Researcher: The target is UPF0102 protein Acid_2433 from Solibacter usitatus.

Target sequence: MIGLLYRAADRLRRRRYPENHGRIGEDLAHRYLRSQGCTVVARNYRTLAGTGEIDLVVWDGGRLAFVEVKTRSSTDFGPPESAVDAEKRDRLRTAARDYVRRADVDWKAVRFDIVSVILQASPKIEWLRGAF

Starting minibinder: DEDEERLEQLRRDAADYVVDLQEMREEGEISRAELVRRLQEIAKSLRAQVPDAELTKELAKRFIRAFREALRAEQ

Folding the sequences together gives this model.
Amino acid sequence: MIGLLYRAADRLRRRRYPENHGRIGEDLAHRYLRSQGCTVVARNYRTLAGTGEIDLVVWDGGRLAFVEVKTRSSTDFGPPESAVDAEKRDRLRTAARDYVRRADVDWKAVRFDIVSVILQASPKIEWLRGAF
Amino acid sequence: DEDEERLEQLRRDAADYVVDLQEMREEGEISRAELVRRLQEIAKSLRAQVPDAELTKELAKRFIRAFREALRAEQ
């Protein structure tokens, strides 16, 4: 059984051509967080109402981080935390409360992060733990 | 159907999460016990993401059951 899951996972991971910058940025953020020792447990999490949009949910040690991925071109510089306004922060908190209730996680473990991905030949990634 | 697309996306995502952990284990970054614990967190997360549609619920139950059986074999 594990062998079957592994073969299916391996085939899907071998995706050869990303189609757009947003998806590329999320893939790069996922790989980056894995390289930092995180366990990715959800991508593009949606509440049942369909209004929740958490880009990545990861375990960073004992902290459950709800990650917003900001994909930018090399000409779009600025503090990444400024791109997440109060309304978006509230929506993320609402979606996170829904997730932790459904996954039976203690709210004390929750953290909100931003991962900024600058798309260039050698992508530049900045991870802001506890950004809000 | 949106629910079927969501379930298929969950399968693809789960595949990526499992590969992540298997690579970490093969590289010696985590122990076997830690691998099992993290796979259990993935299973909990998948259950949290199951759509409510009855047909999609049945398909998701089969997927999660297979995943749990694979976890049991690793213990």

Modeller: Every structure and effect on binding here is computed, a judgement drawn from how a structure prediction model rates the interface, with nothing measured.

Researcher: The first round is p.Tyr17Phe. What happens?

Modeller: It is predicted to boost binding, so it becomes the parent, the design that changes build on and are compared with. Position 17, in the binder's first helix, lies against the target's His30 and the strand from Val40 to Arg43. Phenylalanine keeps these contacts but loses tyrosine's hydrogen bond to the Arg43 backbone, suggesting that the ring matters more than the hydroxyl. Elsewhere, binder Glu41 gains a hydrogen bond to target Trp59, while binder Ser45 stops resting against target Tyr99.

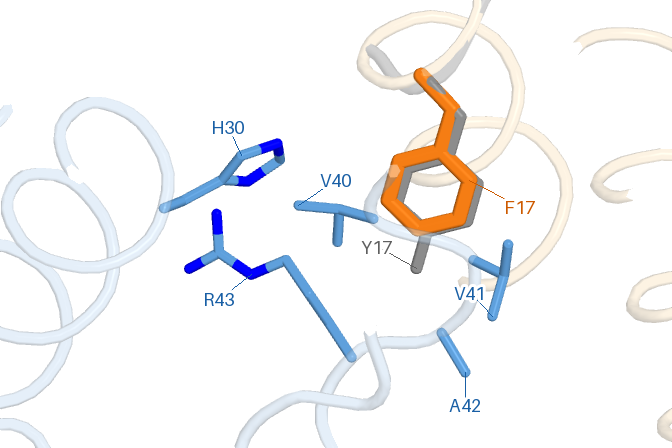
p.Tyr17Phe beside target His30 and Val40 to Arg43, with the old side chain gray, the new one orange and target residues blue. Throughout, dashed lines are the polar contacts of just the one model drawn; the text follows the consensus of the predictions, so the two can differ.

Researcher: What about p.Asp13Gln, p.Glu23Phe and p.Ala66Val together?

Modeller: They are predicted to diminish binding, and the parent stays. In the first helix, Glu23 gives up a salt bridge with target Arg34, and its replacement meets target Ile2 as the binder moves. Gln13 gains a hydrogen bond to the target's Arg43 backbone; position 66, in the third helix, stays off the interface. The lost charge pair is a plausible cause, though it isn't isolated.

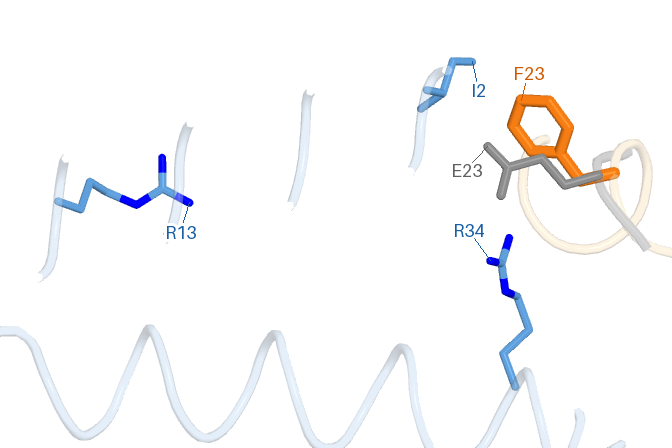
p.Glu23Phe with target Ile2, Arg13 and Arg34.

Researcher: How do p.Val19Ile and p.Leu21Gln fare?

Modeller: Predicted binding diminishes sharply, and the binder can't be placed reliably. In the parent's first helix, Val19 has no lasting target contact and Leu21 only grazes target Thr39. Such sparse contacts explain little, though a polar glutamine might disturb the binder's own hydrophobic packing.

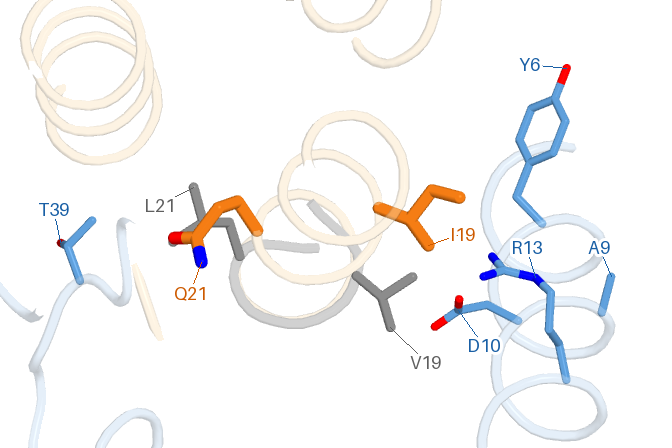
p.Val19Ile and p.Leu21Gln with target Tyr6, Ala9, Asp10, Arg13 and Thr39.

Researcher: And p.Glu41Asp with p.Phe67Trp?

Modeller: That pair is predicted to diminish binding. The shorter Asp41, in the second helix, still touches and hydrogen-bonds to target Trp59, and neither residue at 67 engages the target. But the binder resettles, losing hydrogen bonds from its Arg38 to the target's Gly37 backbone and from its Ser45 to target Tyr99. Its Arg6 also nears the like-charged target Arg46. Either change could be responsible.

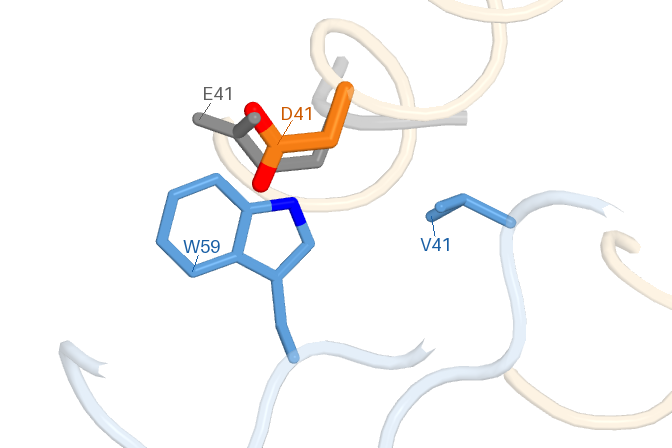
p.Glu41Asp with target Val41 and Trp59.

Researcher: What comes of p.Asp13Gln with p.Phe17Asn?

Modeller: They are predicted to diminish binding greatly. Asn17 hydrogen-bonds to the target's Val40 backbone but gives up the ring's broad contact with His30 and the strand. Gln13 merely brushes that strand, and binder Glu23 loses its salt bridge to target Arg34 as the binder shifts. I suspect the missing ring, since a small polar side chain covers little surface.

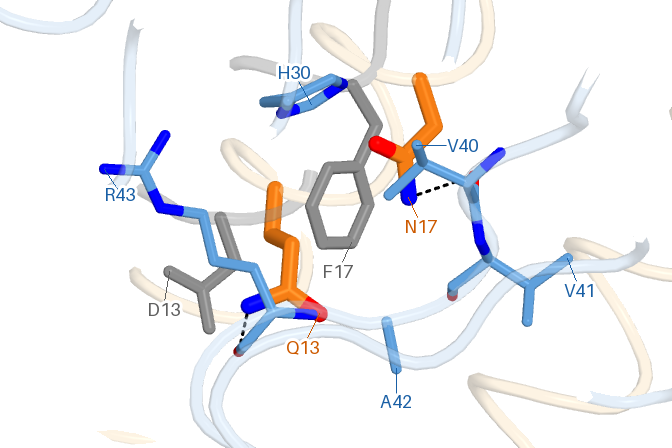
p.Phe17Asn and p.Asp13Gln with target His30 and Val40 to Arg43.

Researcher: The next round pairs p.Arg38Glu with p.Phe67Tyr.

Modeller: Binding is predicted to diminish steeply, with no dependable arrangement of the complex. The parent's Arg38, in the second helix, lies against target Thr39 and hydrogen-bonds to it and to the Gly37 backbone. Glutamate is shorter and can't donate a hydrogen bond to a backbone carbonyl, which may explain the result. Position 67 is off the interface, but a hydroxyl there could affect the fold.

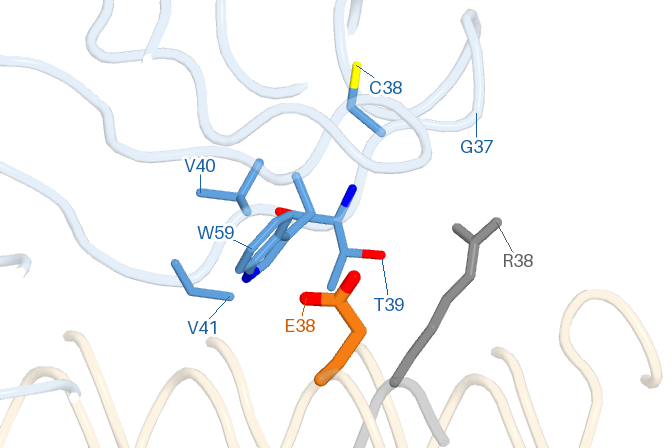
p.Arg38Glu overlaid on the parent's pose, with target Gly37 to Val41 and Trp59.

Researcher: What do p.Gln22Phe and p.Ile42Asp do?

Modeller: They are predicted to diminish binding severely, again leaving the binder's position uncertain. Gln22 has no stable target contact in the parent, while Ile42, in the second helix, sits against target Thr39. Burying aspartate's charge there would probably be costly, though the phenylalanine may contribute.

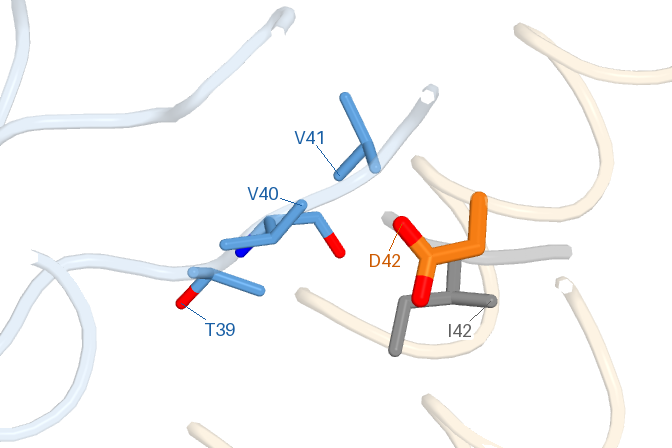
p.Ile42Asp overlaid on the parent's pose, with target Thr39, Val40 and Val41.

Researcher: How about p.Glu41Arg and p.Ala48Val?

Modeller: This combination is predicted to boost binding and becomes the parent. Both lie in the second helix, and the binder adjusts its seat. Arg41 stays against target Trp59, trading the hydrogen bond to it for one to the target's Gly61 backbone. Val48 keeps alanine's contacts with target Arg102 and Ala103, adds Tyr45 and Tyr99, and hydrogen-bonds to Arg102 through its backbone. Valine's extra carbons plausibly fill space beside the aromatic rings, but the credit belongs to the pair.

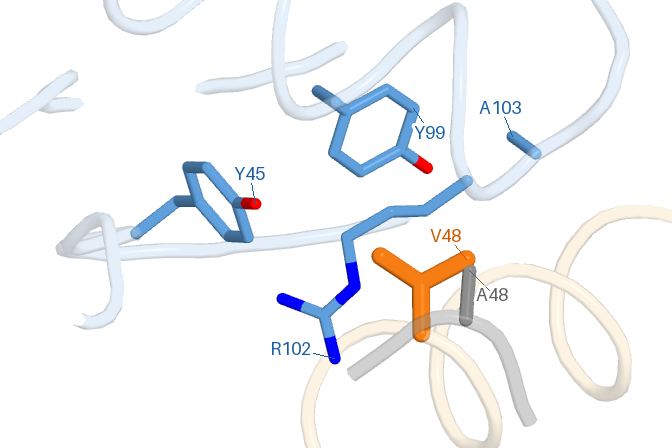
p.Ala48Val with target Tyr45, Tyr99, Arg102 and Ala103.

Researcher: Does p.Lys44Gln matter?

Modeller: Predicted binding is essentially unchanged, so the parent keeps lysine. From the second helix, either side chain touches target Ala103 and hydrogen-bonds to its backbone. The positive charge seems dispensable.

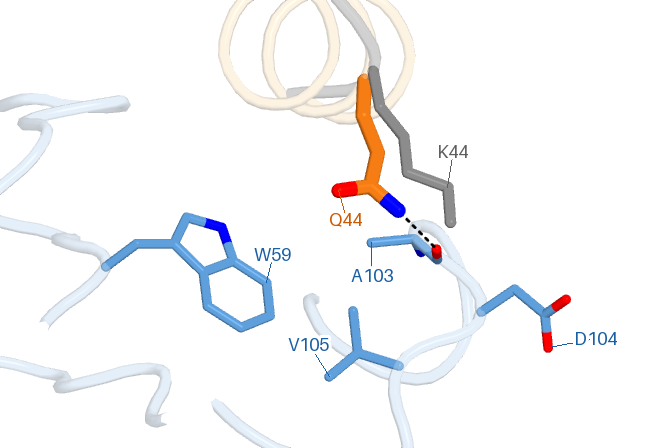
p.Lys44Gln with target Trp59, Ala103, Asp104 and Val105.

Researcher: And p.Asp20Glu with p.Arg41Leu?

Modeller: They are predicted to leave binding about level and aren't kept. Glu20, in the first helix, preserves aspartate's hydrogen bond to target His30 and salt bridge with Arg34. Leu41 loses the bond to target Gly61 but lies against Trp59 and Thr39. The binder moves, its Glu23 leaving target Arg34 and its Ile42 leaving target Thr39. Gains and losses may offset each other.

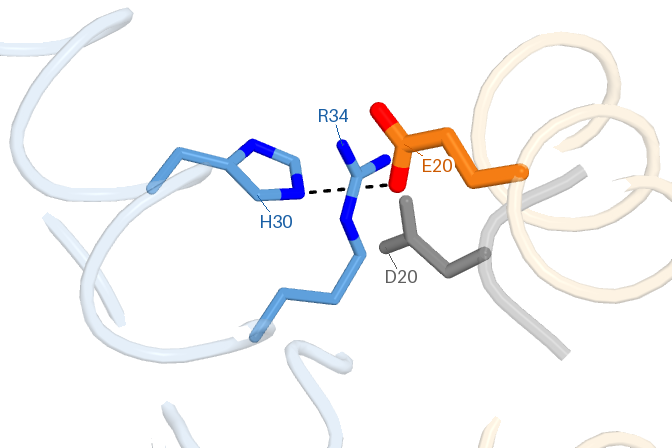
p.Asp20Glu with target His30 and Arg34.

Researcher: What does p.Phe17Tyr do in this parent?

Modeller: Restoring tyrosine is predicted to diminish binding. It touches target His30, Val40 and Val41 but loses Ala42 and Arg43, and its original hydrogen bond doesn't return. Binder Glu23 also parts from target Arg34. As in the first round, the site seems to prefer a ring without a hydroxyl.

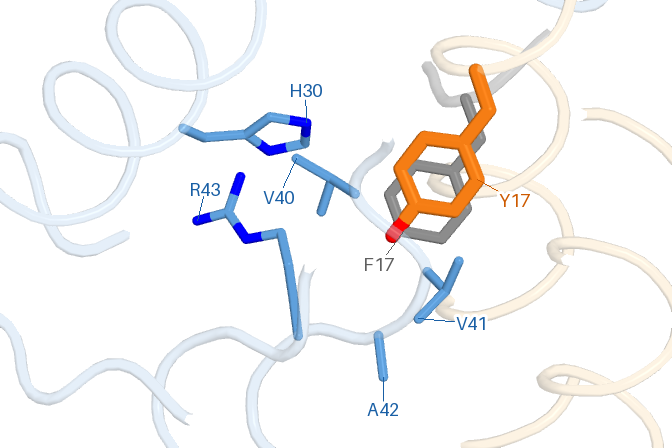
p.Phe17Tyr with target His30 and Val40 to Arg43.

Researcher: What about p.Asp16Glu?

Modeller: No real difference in binding is predicted, so the parent stands. Asp16, in the first helix, has no persistent target contact. With the binder repositioned, the longer glutamate reaches target His30 and forms a salt bridge with Arg43. Water may compete for such a charge pair, leaving little net gain.

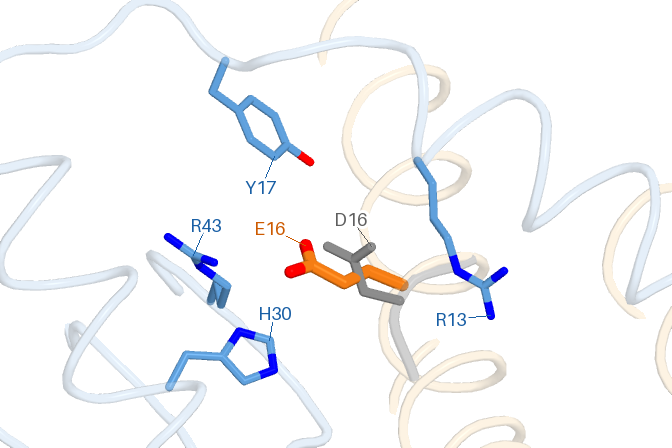
p.Asp16Glu with target Arg13, Tyr17, His30 and Arg43.

Researcher: Now p.Arg12Thr with p.Ala66Phe?

Modeller: Binding is predicted to hold roughly steady, and neither is retained. The binder shifts, with its first-helix position 12 going from skimming the target's Tyr17 to skimming the target's Arg13. Position 66 remains clear of the target. Both appear peripheral.

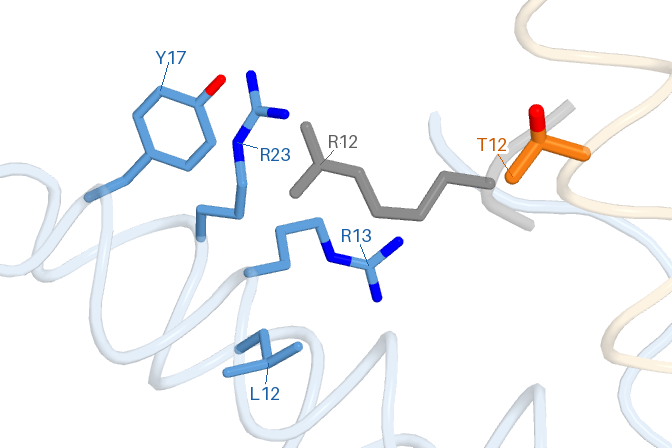
p.Arg12Thr with target Leu12, Arg13, Tyr17 and Arg23.

Researcher: How does p.Phe17Ile compare?

Modeller: It is predicted to diminish binding. Isoleucine touches the same target residues, His30 and Val40 to Arg43, but the binder sits differently. Its Arg41 loses the bond to target Gly61, and its Ile42 leaves target Thr39. Binder Asp13 and Asp16 gain salt bridges with target Arg23, though Asp16 also approaches target Asp27. Hydrophobicity alone seems insufficient; a flat ring probably fits better than a branched chain.

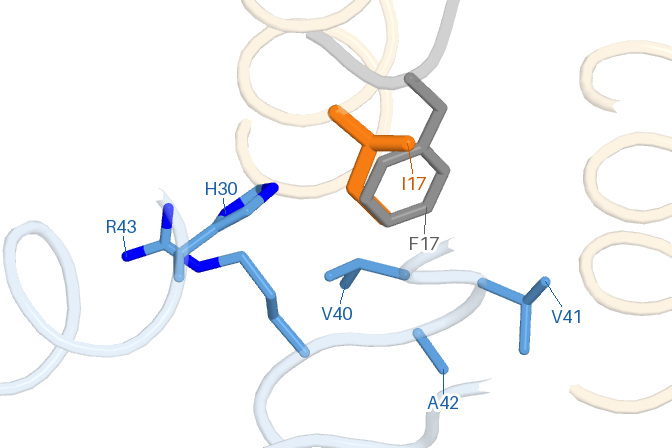
p.Phe17Ile with target His30 and Val40 to Arg43.

Researcher: What happens with p.Asp16Gln, p.Gln22Ile and p.Ile42Val?

Modeller: Together they are predicted to boost binding, and all enter the parent. Gln16 lightly touches target His30, and Ile22, like the glutamine before it, stays off the target. Where Ile42 leans on target Thr39, Val42 only brushes Thr39 to Val41, and binder Leu21 settles against Thr39 as the complex adjusts. A smaller residue at 42 may let the helices seat better, but these modest contacts don't single out a cause.

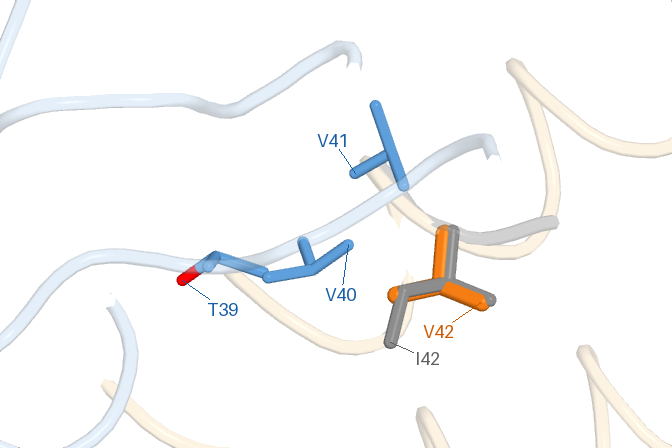
p.Ile42Val with target Thr39, Val40 and Val41.

Researcher: And p.Asp20Glu, p.Leu21Lys and p.Glu23Leu?

Modeller: Predicted binding is heavily diminished, and no trustworthy placement emerges. In the parent, Asp20 and Glu23 pair with target Arg34, and Leu21 covers target Thr39. Glu20 is tolerated alongside Leu41, so suspicion falls more on putting a charge at hydrophobic position 21 and removing the acid at 23.

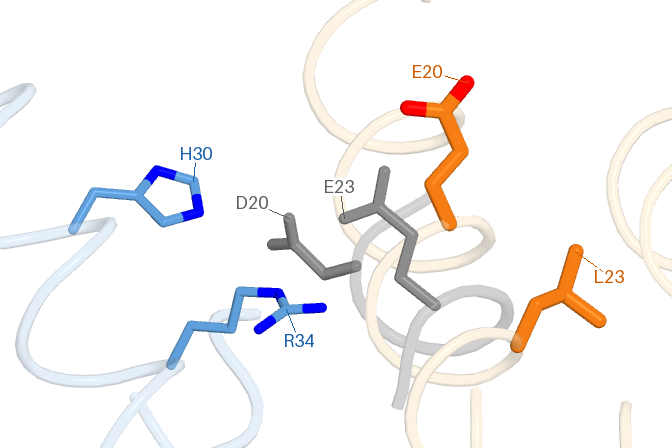
p.Asp20Glu and p.Glu23Leu overlaid on the parent's pose, with target His30 and Arg34.

Researcher: What is the effect of p.Val42Trp?

Modeller: A large drop is predicted, with binding diminished by this change alone. Tryptophan presses against target Val41, where valine makes only light contact, and binder Phe17 loses target His30, Val40 and Val41. The bulky indole apparently crowds Phe17 out of its site.

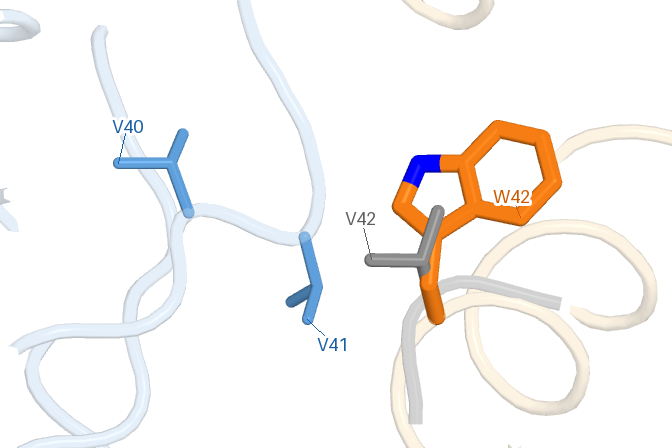
p.Val42Trp with target Val40 and Val41, the parent overlaid on the new pose.

Researcher: And p.Ser31Thr?

Modeller: It is predicted to leave binding much as it is, and isn't kept. Position 31 lies in a binder loop, where neither residue holds a target contact.

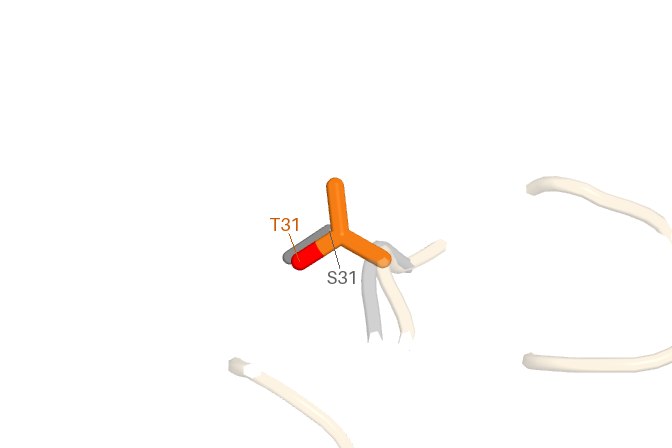
p.Ser31Thr, with the parent overlaid on the new pose and no target residue near enough to draw.

Researcher: Which design comes out best overall?

Modeller: The one carrying p.Asp16Gln, p.Tyr17Phe, p.Gln22Ile, p.Glu41Arg, p.Ile42Val and p.Ala48Val. It is predicted to bind far better than the start, with a confidently modelled interface.

Final sequence: DEDEERLEQLRRDAAQFVVDLIEMREEGEISRAELVRRLQRVAKSLRVQVPDAELTKELAKRFIRAFREALRAEQ

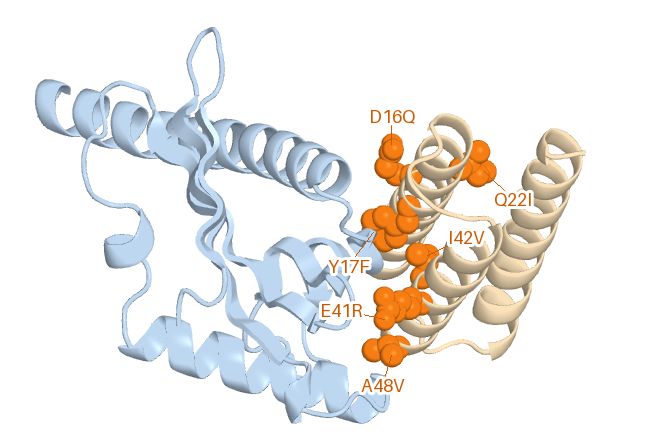
The whole final complex, with the target pale blue, the binder pale orange and side chains that differ from the start as orange spheres.

Researcher: So what does this target want from a binder?

Modeller: The predictions favor two helices lying against the target's Thr39 to Arg43 strand. On the first, they favor phenylalanine at 17, against that strand and target His30, over tyrosine or isoleucine. Acids at binder 20, 23 and 27 surround target Arg34, while hydrophobic Leu21 meets target Thr39 and Met24 meets target Arg34 and Gly37.

On the second helix, the favored design uses Arg38 to hydrogen-bond with target Gly37 and Thr39, and Ser45 and Gln49 to hydrogen-bond with the target's Val41 backbone. Compact hydrophobic residues suit binder 42, beside the strand, and 48, beside target Tyr45 and Tyr99. There is more latitude at binder 41, where arginine or leucine can cover target Trp59, and at 44, where lysine or glutamine can bond to target Ala103.

The predictions argue against bulk at binder 42 and against losing the ring at 17. Less certainly, because the changes come in combinations, they disfavor acids at 38 or 42, polar or charged residues at 21, and hydrophobic ones at 23. An added salt bridge or hydrogen bond doesn't guarantee a predicted gain; keeping Phe17 well seated appears to matter more.